Side-chain replacements in a minibinder against enolase-phosphatase E1

The binder covers a patch of enolase-phosphatase E1 from Flavobacteriia where a helix exposes leucine and phenylalanine side chains among acidic ones, beside a stretch bearing an isoleucine and several basic residues. All structures here are computed rather than measured, and every effect on binding is a prediction drawn from them.

Target sequence: MSFLQNIRCIVTDIEGTTTSVSFVYEVLFPYFRAHALDWESNQSDAFSSVLKETSDLVFLEEKQRITDSKGLIQKLIEWSLADRKISVLKSFQGMVWEQGYLRGEILGHVYADVKPSLIRWKDQGICLAVFSSGSVPAQKLLFGHSQEGDLNALFTANFDTHTGMKKDHGTYAIIAEKLNFDPREILFLSDVVAELQAASLAGMQTLQLVRPGTVADWKHCVNNFQEIT

Starting binder, 79 residues: SGKLSEEEYWDLMDMFFRYALVRLREELGLDPDDEISGAWQFWIAAGLKEILAKAKDEDEAVEMFDEFLEELEERARRQ

Predicted complex (target, then binder):
Amino acid sequence: MSFLQNIRCIVTDIEGTTTSVSFVYEVLFPYFRAHALDWESNQSDAFSSVLKETSDLVFLEEKQRITDSKGLIQKLIEWSLADRKISVLKSFQGMVWEQGYLRGEILGHVYADVKPSLIRWKDQGICLAVFSSGSVPAQKLLFGHSQEGDLNALFTANFDTHTGMKKDHGTYAIIAEKLNFDPREILFLSDVVAELQAASLAGMQTLQLVRPGTVADWKHCVNNFQEIT
Amino acid sequence: SGKLSEEEYWDLMDMFFRYALVRLREELGLDPDDEISGAWQFWIAAGLKEILAKAKDEDEAVEMFDEFLEELEERARRQ
């Protein structure tokens, strides 16, 4: 049974697909909370801007003017624990994680079947791309500092939600256009049914990755990348 | 007297708009980078312009903004 008949490009998600969903909440967020205070002495313009915006938001929300770096970083840690949807928090987390990757303190998780399968598909002449809710820079950090080494050279293109929402079929039409392939020649890999539905409506071929903890709920499922032949 | 300086006006406008978007995104269940509709942006901007035109100082502007946030949150819950 071949999933790759007439396929010229594979577009993969990351979380729940190449990478365990537990990586984010078991490695990335704990790393942020454990290392955010290391930034207390940082004097970069980018971090100063984070502190200024945080101070303003704390004042408006709590009516308290906090201006010291330690106090503001502690607020950001509190917001992370509360899962707040705050842009400056997302920006600072990205800074902390980037430093962690560059220092070798974070290695990006990929399932053991991922690298050999990506190499096999590339050797077969299949174009490889990423589409994830993680920003393109975050994708490149994860794959550039993965447990299996630097995988970025295997991918030709990276997409994130700047292209569009992952549950909107229009996003997948844009991706196909940017990749310059007929959607019917593109195989989209994800663990999330709503994303697979959106890609299918745009004319792509689709497979659900059923990693540990995922419920099989799509017409075509595989357990890992090795099964995609 | 009884009017914000131009510097106070733009500082408060920036702070209020940023925080209003935080609250709106949280009420709508949106991520920080998700687009806010033009209708929401217009409604927020119009409300903030009215507050900052009427407020006599920062303390009053903040009080009026807190009332505006209550209305914003109520409207968002009806979506």
């Amino acid at each position: 049974m071949s999933f790759l008949q007439n396929i010229r490009c594979i577009v993969t998600d990351i979380e729940g697909t190449t990478t365990s969903v537990s990586f984010v909440y078991e490695v990335l967020f704990p790393y942020f909370r454990a290392h955010a205070l290391d930034w207390e002495s940082n004097q970069s313009d980018a971090f100063s801007s984070v502190l200024k915006e945080t101070s303003d938001l704390v004042f408006l929300e709590e009516k308290q003017r906090i201006t010291d770096s330690k106090g503001l970083i502690q607020k950001l840690i509190e917001w992370s624990l509360a899962d707040r949807k705050i842009s400056v928090l997302k920006s600072f987390q990205g800074m902390v994680w980037e430093q962690g990757y560059l220092r070798g303190e974070i290695l990006g998780h990929v399932y053991a079947d991922v690298k050999p399968s990506l190499i096999r598909w590339k050797d077969q002449g299949i174009c490889l791309a990423v589409f994830s809710s993680g920003s393109v820079p975050a994708q490149k950090l994860l794959f550039g500092h993965s447990q299996e080494g630097d995988l970025n050279a295997l991918f030709t293109a990276n997409f994130d939600t700047h292209t569009g929402m992952k549950k909107d079929h229009g996003t997948y039409a844009i991706i196909a256009e940017k990749l310059n392939f007929d959607p019917r020649e593109i195989l989209f890999l994800s663990d999330v049914v709503a994303e697979l539905q959106a890609a299918s409506l745009a004319g792509m071929q689709t497979l659900q990755l059923v990693r540990p903890g995922t419920v099989a709920d799509w017409k075509h499922c595989v357990n890992n990348f090795q099964e995609i032949t | 007297s009884g009017k914000l300086s131009e510097e106070e006006y733009w500082d408060l406008m920036d702070m209020f708009f940023r925080y209003a978007l935080v609250r709106l995104r949280e009420e709508l269940g949106l991520d920080p980078d998700d687009e806010i509709s033009g209708a929401w942006q217009f409604w927020i901007a119009a409300g903030l312009k009215e507050i900052l035109a009427k407020a006599k100082d920062e303390d009053e502007a903040v009080e009026m903004f807190d009332e505006f946030l209550e209305e914003l949150e109520e409207r968002a819950r009806r979506q």

At the outset, Met15, Phe16 and Tyr19 of binder helix 1 and Phe65 of helix 3 gather around target Leu60. Binder Val22 and the loop residue Pro32 meet target Ile86. Binder Arg18, Glu26, Asp33, Glu58 and Asp66 form salt bridges with target Glu53, Arg84, Lys90, Arg65 and Lys63, respectively. Each round alters the best binder so far, called the working design, and is judged against it.

Round 1 combines p.Ser37Asp and p.Asp66Glu, giving a much poorer predicted binder. Binder Ser37, in a loop, has no stable target contact, while Asp66 on helix 3 pairs with target Lys63. The variant cannot be placed reliably on the target, so its contacts offer no explanation. The starting design is kept.

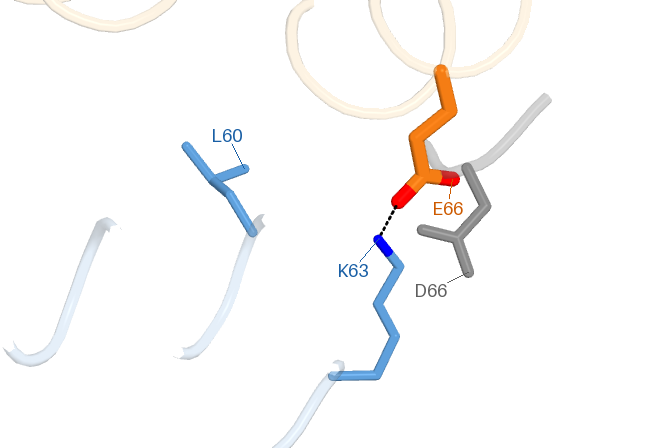
The p.Asp66Glu replacement with target Leu60 and Lys63, showing the old side chain in gray, the new in orange and target residues in blue. Each close-up shows one of several predicted models, with close polar atoms joined by dashes; the text goes by what most predictions agree on, which may be fewer bonds.

In round 2, p.Val22Ala, p.Glu26Lys and p.Asp66Asn are expected to reduce affinity. The binder adopts a different pose, and these positions lose their respective target partners, Ile86, Arg84 and Lys63. Shrinking a hydrophobic group, reversing one charge and neutralizing another could each contribute. None is retained.

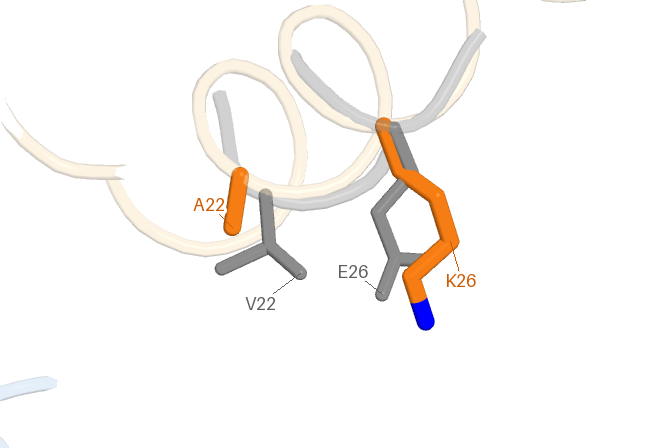
The p.Glu26Lys and p.Val22Ala replacements, with the old binder superimposed on the new pose and no target residue near enough to draw.

Round 3 introduces p.Asp14Glu and p.Arg18Tyr on helix 1, and the result is a better predicted binder. Binder Tyr18 trades the arginine's salt bridge to target Glu53 for a hydrogen bond, also reaching target Leu57 and Ser87 and hydrogen bonding to the Val88 backbone. This broader fit may help, although Glu14, which like Asp14 makes no lasting target contact, cannot be excluded as a cause. Both replacements enter the working design.

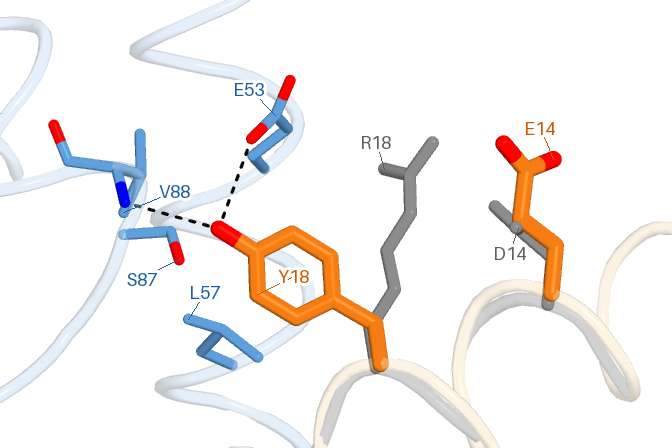
The p.Arg18Tyr and p.Asp14Glu replacements with target Glu53, Leu57, Ser87 and Val88.

Round 4 pairs p.Leu30Ile with p.Asp66Glu and is expected to reduce affinity sharply. Binder loop position 30 still grazes target Lys85, and the longer Glu66 keeps the bridge to target Lys63. Binder Asp31 gains a bridge to target Lys90, but binder Tyr18 and Glu26 lose close packing with target Glu53 and Arg84. These modest changes hardly explain so large a decline, and the pair is dropped.

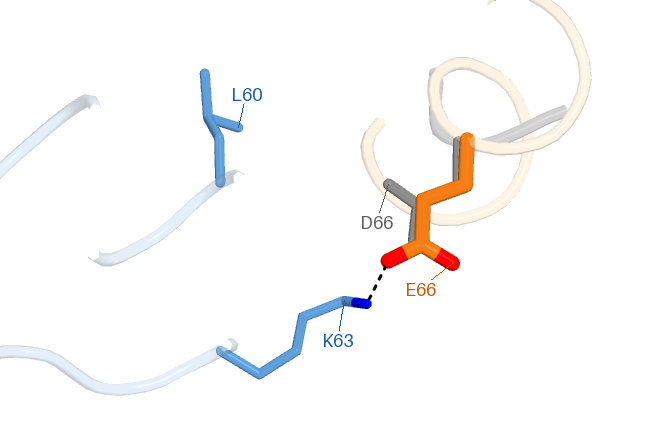
The p.Asp66Glu replacement beside target Leu60 and Lys63.

With p.Val22Tyr and p.Phe65Trp, round 5 yields a far poorer predicted binder. Binder Tyr22 lies against target Leu57 and Ile86 and hydrogen bonds to target Arg84, but that arginine loses its bridge to binder Glu26. Binder Trp65 only skims target Leu60, and binder Tyr18 loosens against target Glu53. The larger rings may disturb the surrounding fit, and neither is adopted.

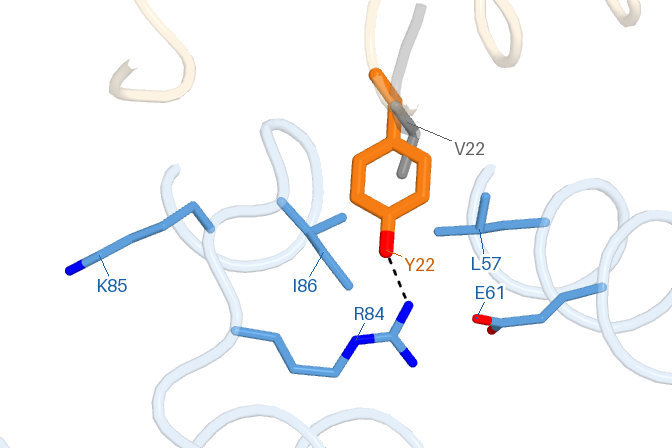
The p.Val22Tyr replacement among target Leu57, Glu61, Arg84, Lys85 and Ile86.

Round 6 makes p.Phe16Leu, p.Tyr19Ile and p.Asp33Asn, which together are expected to reduce affinity greatly. No dependable pose emerges, so only the old contacts offer clues. The replacements remove aromatic rings from target Leu60, the hydroxyl suited to target Glu61 and the charge facing target Lys90. Any of these may matter, and the working design stands.

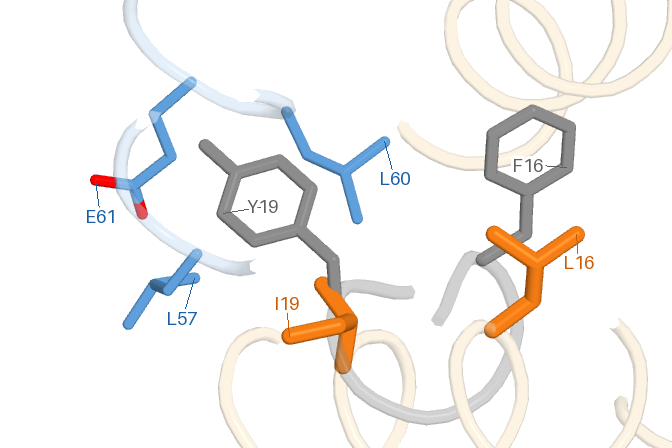
The p.Tyr19Ile and p.Phe16Leu replacements with target Leu57, Leu60 and Glu61.

In round 7, p.Tyr18Arg, p.Phe65Leu and p.Leu69Val are expected to enhance affinity. The restored binder Arg18 rests against target Glu53 without the tyrosine's wider contacts. On binder helix 3, Leu65 still meets target Leu60, while position 69 has no steady partner before or after. Binder Val22 gains contact with target Leu57, although binder Tyr19 loses its hydrogen bond to target Glu61 and binder Glu26 sits less snugly against target Arg84. Smaller helix 3 side chains may let the helices settle more favorably, but no replacement is isolated. All three are carried forward, alongside Glu14.

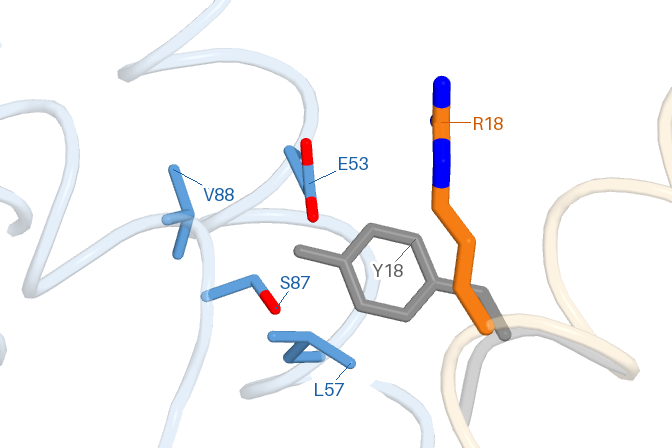
The p.Tyr18Arg replacement with target Glu53, Leu57, Ser87 and Val88.

Round 8 places p.Leu30Val and p.Asp33Tyr in the loop, producing a much poorer predicted binder. Binder position 30 stays at the fringe of target Lys85. Binder Tyr33 touches target Ser87 and Lys90 and hydrogen bonds to the target's Ser87 backbone and Ser91, but cannot form the aspartate's salt bridge. The bridge from binder Asp31 to target Lys85 also disappears, suggesting that the new hydrogen bonds do not make up for lost charge pairing. The variant is set aside.

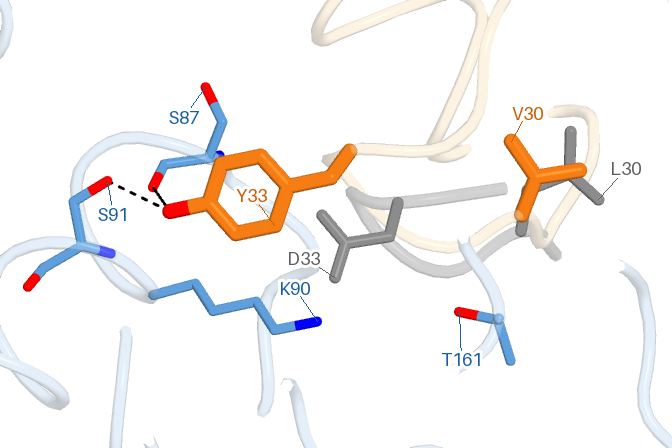
The p.Asp33Tyr and p.Leu30Val replacements with target Ser87, Lys90, Ser91 and Thr161.

Round 9 tests p.Met15His and p.Asp33Glu, and a large reduction in affinity is expected. Binder His15 hydrogen bonds to target Asp56 but gives up the methionine's contact with target Leu60, while binder Glu33 preserves the bridge to target Lys90. Binder Val22, Pro32 and Val62 also lose contact with target Leu57, Lys90 and Phe59, respectively. Thinner hydrophobic coverage is a plausible cause, and neither replacement is kept.

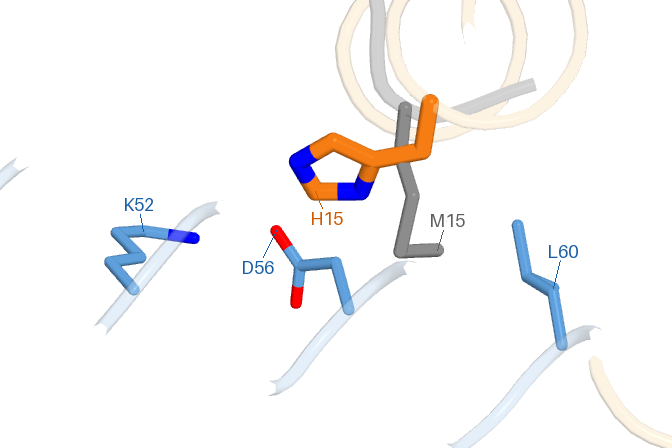
The p.Met15His replacement near target Lys52, Asp56 and Leu60.

The round 10 variant, with p.Phe16Gln, p.Asp33Ser and p.Glu58Gln, is a poorer predicted binder. Binder Gln16 and Ser33 merely brush target Leu60 and Lys90, and the loop's bridges to target Lys85 and Lys90 are gone. On helix 3, Gln58 loses the glutamate's marginal contact with target Phe59 and Arg65. Neutral polar groups probably suit the leucine and lysines less well than a ring and an acid do. The working design is unchanged.

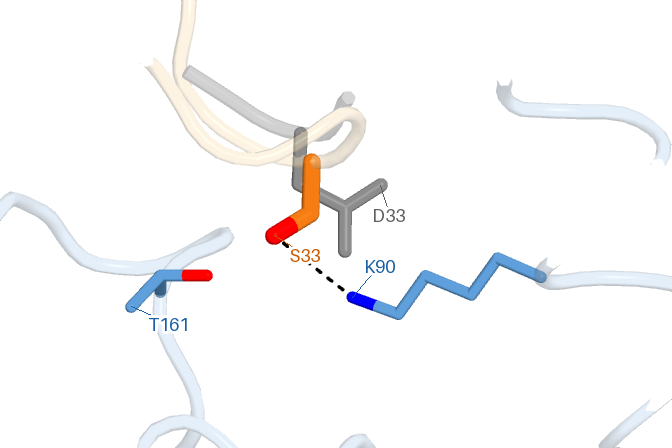
The p.Asp33Ser replacement with target Lys90 and Thr161.

In round 11, p.Phe16Tyr and p.Asp31Val are expected to reduce affinity substantially. Binder Tyr16 still covers target Leu60, but Val31 in the loop cannot pair with target Lys85. The pose shifts, loosening binder Asp33 against target Lys90 and binder Val62 against target Phe59. Either the added hydroxyl or the missing charge could be responsible, and both replacements are discarded.

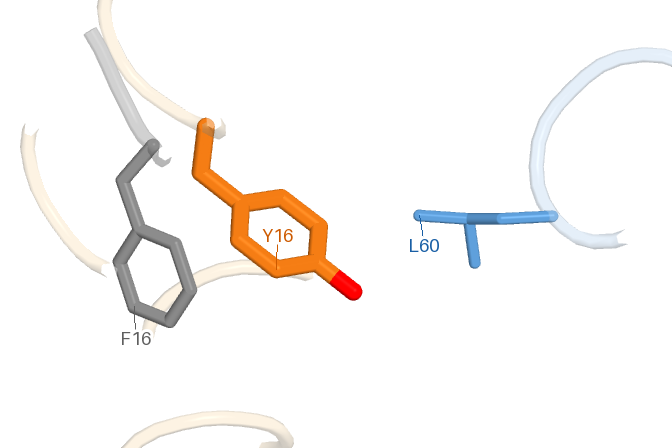
The p.Phe16Tyr replacement beside target Leu60, with the old binder superimposed on the new pose.

Round 12 joins p.Tyr19Met to p.Pro32Trp and gives a poorer predicted binder. Binder Met19 retains the tyrosine's target neighbors, Leu57, Leu60 and Glu61, whereas Trp32 loses target Ser87. Binder Asp33 separates from target Lys90, binder Val22 leaves target Leu57, and binder Glu26 approaches the similarly charged target Glu61. These costs may outweigh new contacts from binder Arg25 and Val62 to target Lys85 and Leu60. The pair is not retained.

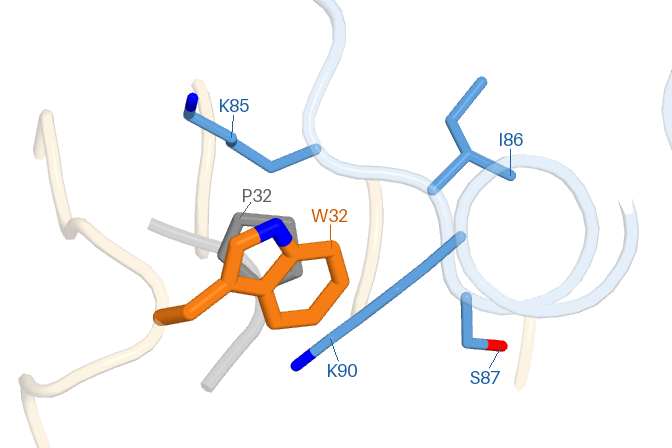
The p.Pro32Trp replacement with target Lys85, Ile86, Ser87 and Lys90, the old binder overlaid on the new pose.

Round 13 brings p.Pro32Arg and p.Glu58Lys, which are expected to reduce affinity. Where the compact proline lies along target Lys85, Ile86, Ser87 and Lys90, binder Arg32 meets only Lys90, placing like charges together. Binder Lys58 finds no stable partner, and binder Asp31 loses its bridge to target Lys85. Added positive charge probably suits this basic surface poorly, and the working design remains.

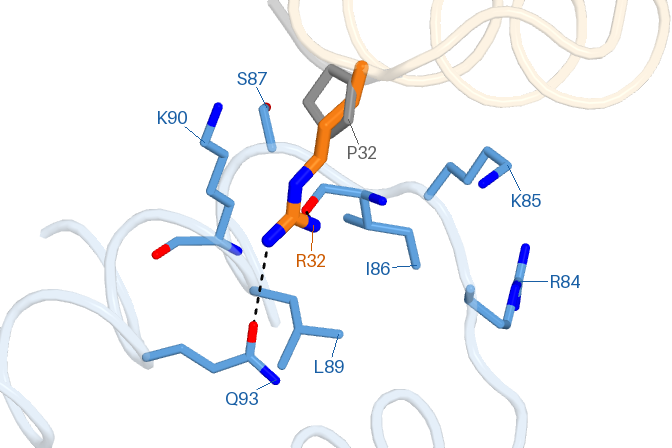
The p.Pro32Arg replacement with target Arg84 through Ser87, Leu89, Lys90 and Gln93.

In round 14, p.Arg18Lys and p.Pro32Tyr leave predicted affinity essentially unchanged. Binder Lys18 forms a salt bridge with target Glu53. Binder Tyr32 keeps target Lys85, Ile86 and Lys90 as neighbors and hydrogen bonds to the target's Arg84 backbone, while binder Arg25 reaches Lys85. These gains may be offset as binder Glu26 nears target Glu61 and binder Asp33 fits less closely against target Lys90. The replacements are not adopted.

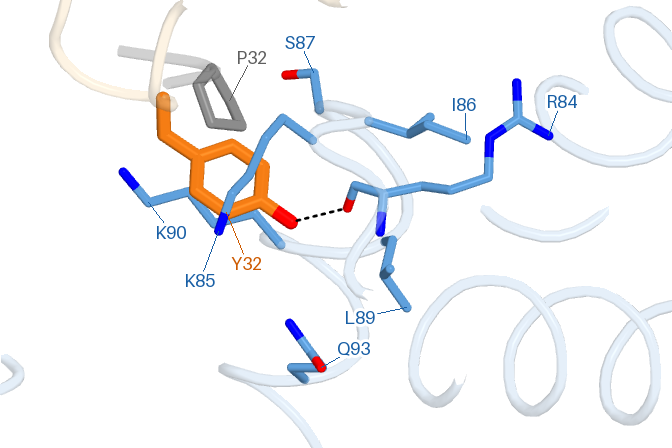
The p.Pro32Tyr replacement with target Arg84 through Ser87, Leu89, Lys90 and Gln93.

Round 15 combines p.Met15Phe, p.Asp31Glu and p.Leu65Ile into a far poorer predicted binder. Binder Phe15 maintains contact with target Asp56 and Leu60, but Glu31 fails to hold the bridge to target Lys85, and the beta-branched Ile65 leaves Leu60 for a faint contact with target Lys63. Binder Arg18, Val22 and Asp33 also lose packing. Shape thus appears to matter even when charge or hydrophobicity is conserved. The variant is dropped.

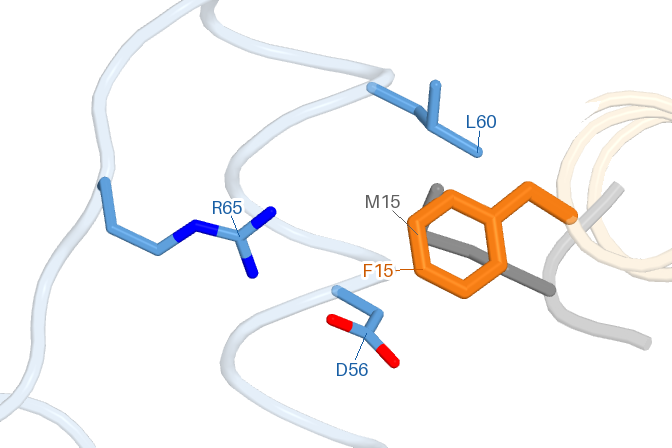
The p.Met15Phe replacement near target Asp56, Leu60 and Arg65.

Round 16 applies p.Glu26Asp and p.Val62Thr, and affinity is expected to fall. The shorter binder Asp26 still bridges to target Arg84. On helix 3, Thr62 only grazes target Phe59, Leu60 and Lys63, whereas valine sits firmly against Phe59 and Lys63. Exchanging a methyl for a hydroxyl may weaken this nonpolar contact, though the shorter acid could also contribute. Neither is kept.

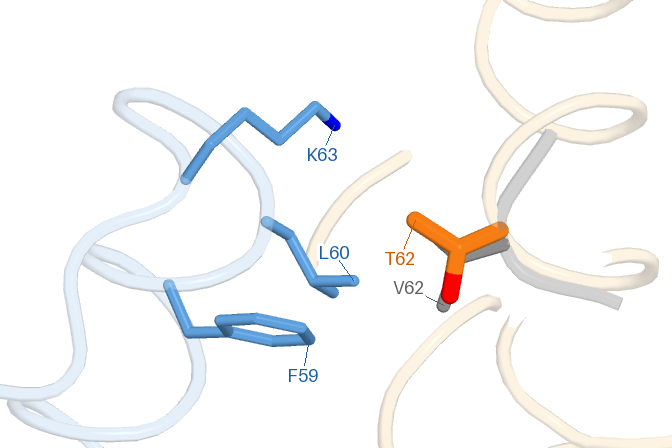
The p.Val62Thr replacement with target Phe59, Leu60 and Lys63.

The best design overall comes from round 7 and is a far better predicted binder than the start, with a confidently modeled interface. Because position 18 returns to arginine, it differs only by p.Asp14Glu, p.Phe65Leu and p.Leu69Val. Of these, only Leu65 steadily touches the target, and their separate contributions are unresolved.

Final sequence: SGKLSEEEYWDLMEMFFRYALVRLREELGLDPDDEISGAWQFWIAAGLKEILAKAKDEDEAVEMLDEFVEELEERARRQ

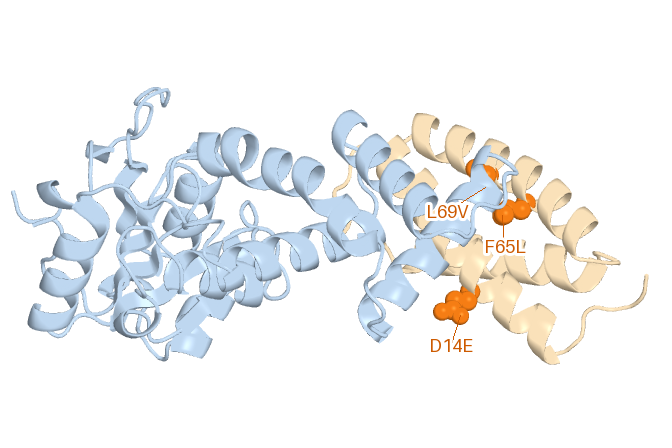
The whole final complex, with the target in pale blue, the binder in pale orange and side chains that differ from the start as orange spheres.

The predictions favor a close hydrophobic fit over target Leu57, Phe59, Leu60 and Ile86. On the binder, this means flexible Met15, aromatic Phe16 and Tyr19, small nonpolar Val22 and Val62, and leucine at position 65. Around that center they favor the binder acids Glu26, Asp31, Asp33 and Asp66, facing target Arg84, Lys85, Lys90 and Lys63, respectively. Binder position 18 appears more permissive, with arginine, lysine or tyrosine able to meet target Glu53. Proline suits binder position 32, although tyrosine is tolerated alongside Lys18.

Since replacements always come in groups, what to avoid is an inference. The predictions disfavor polar groups in the hydrophobic center, bulky rings at binder positions 22 and 65, and lost acids or added positive charges opposite the target's basic residues. Even changes in the length of the bridging acids appear only in poorer predicted binders, and a new hydrogen bond is no assurance of higher predicted affinity when existing packing or salt bridges are lost.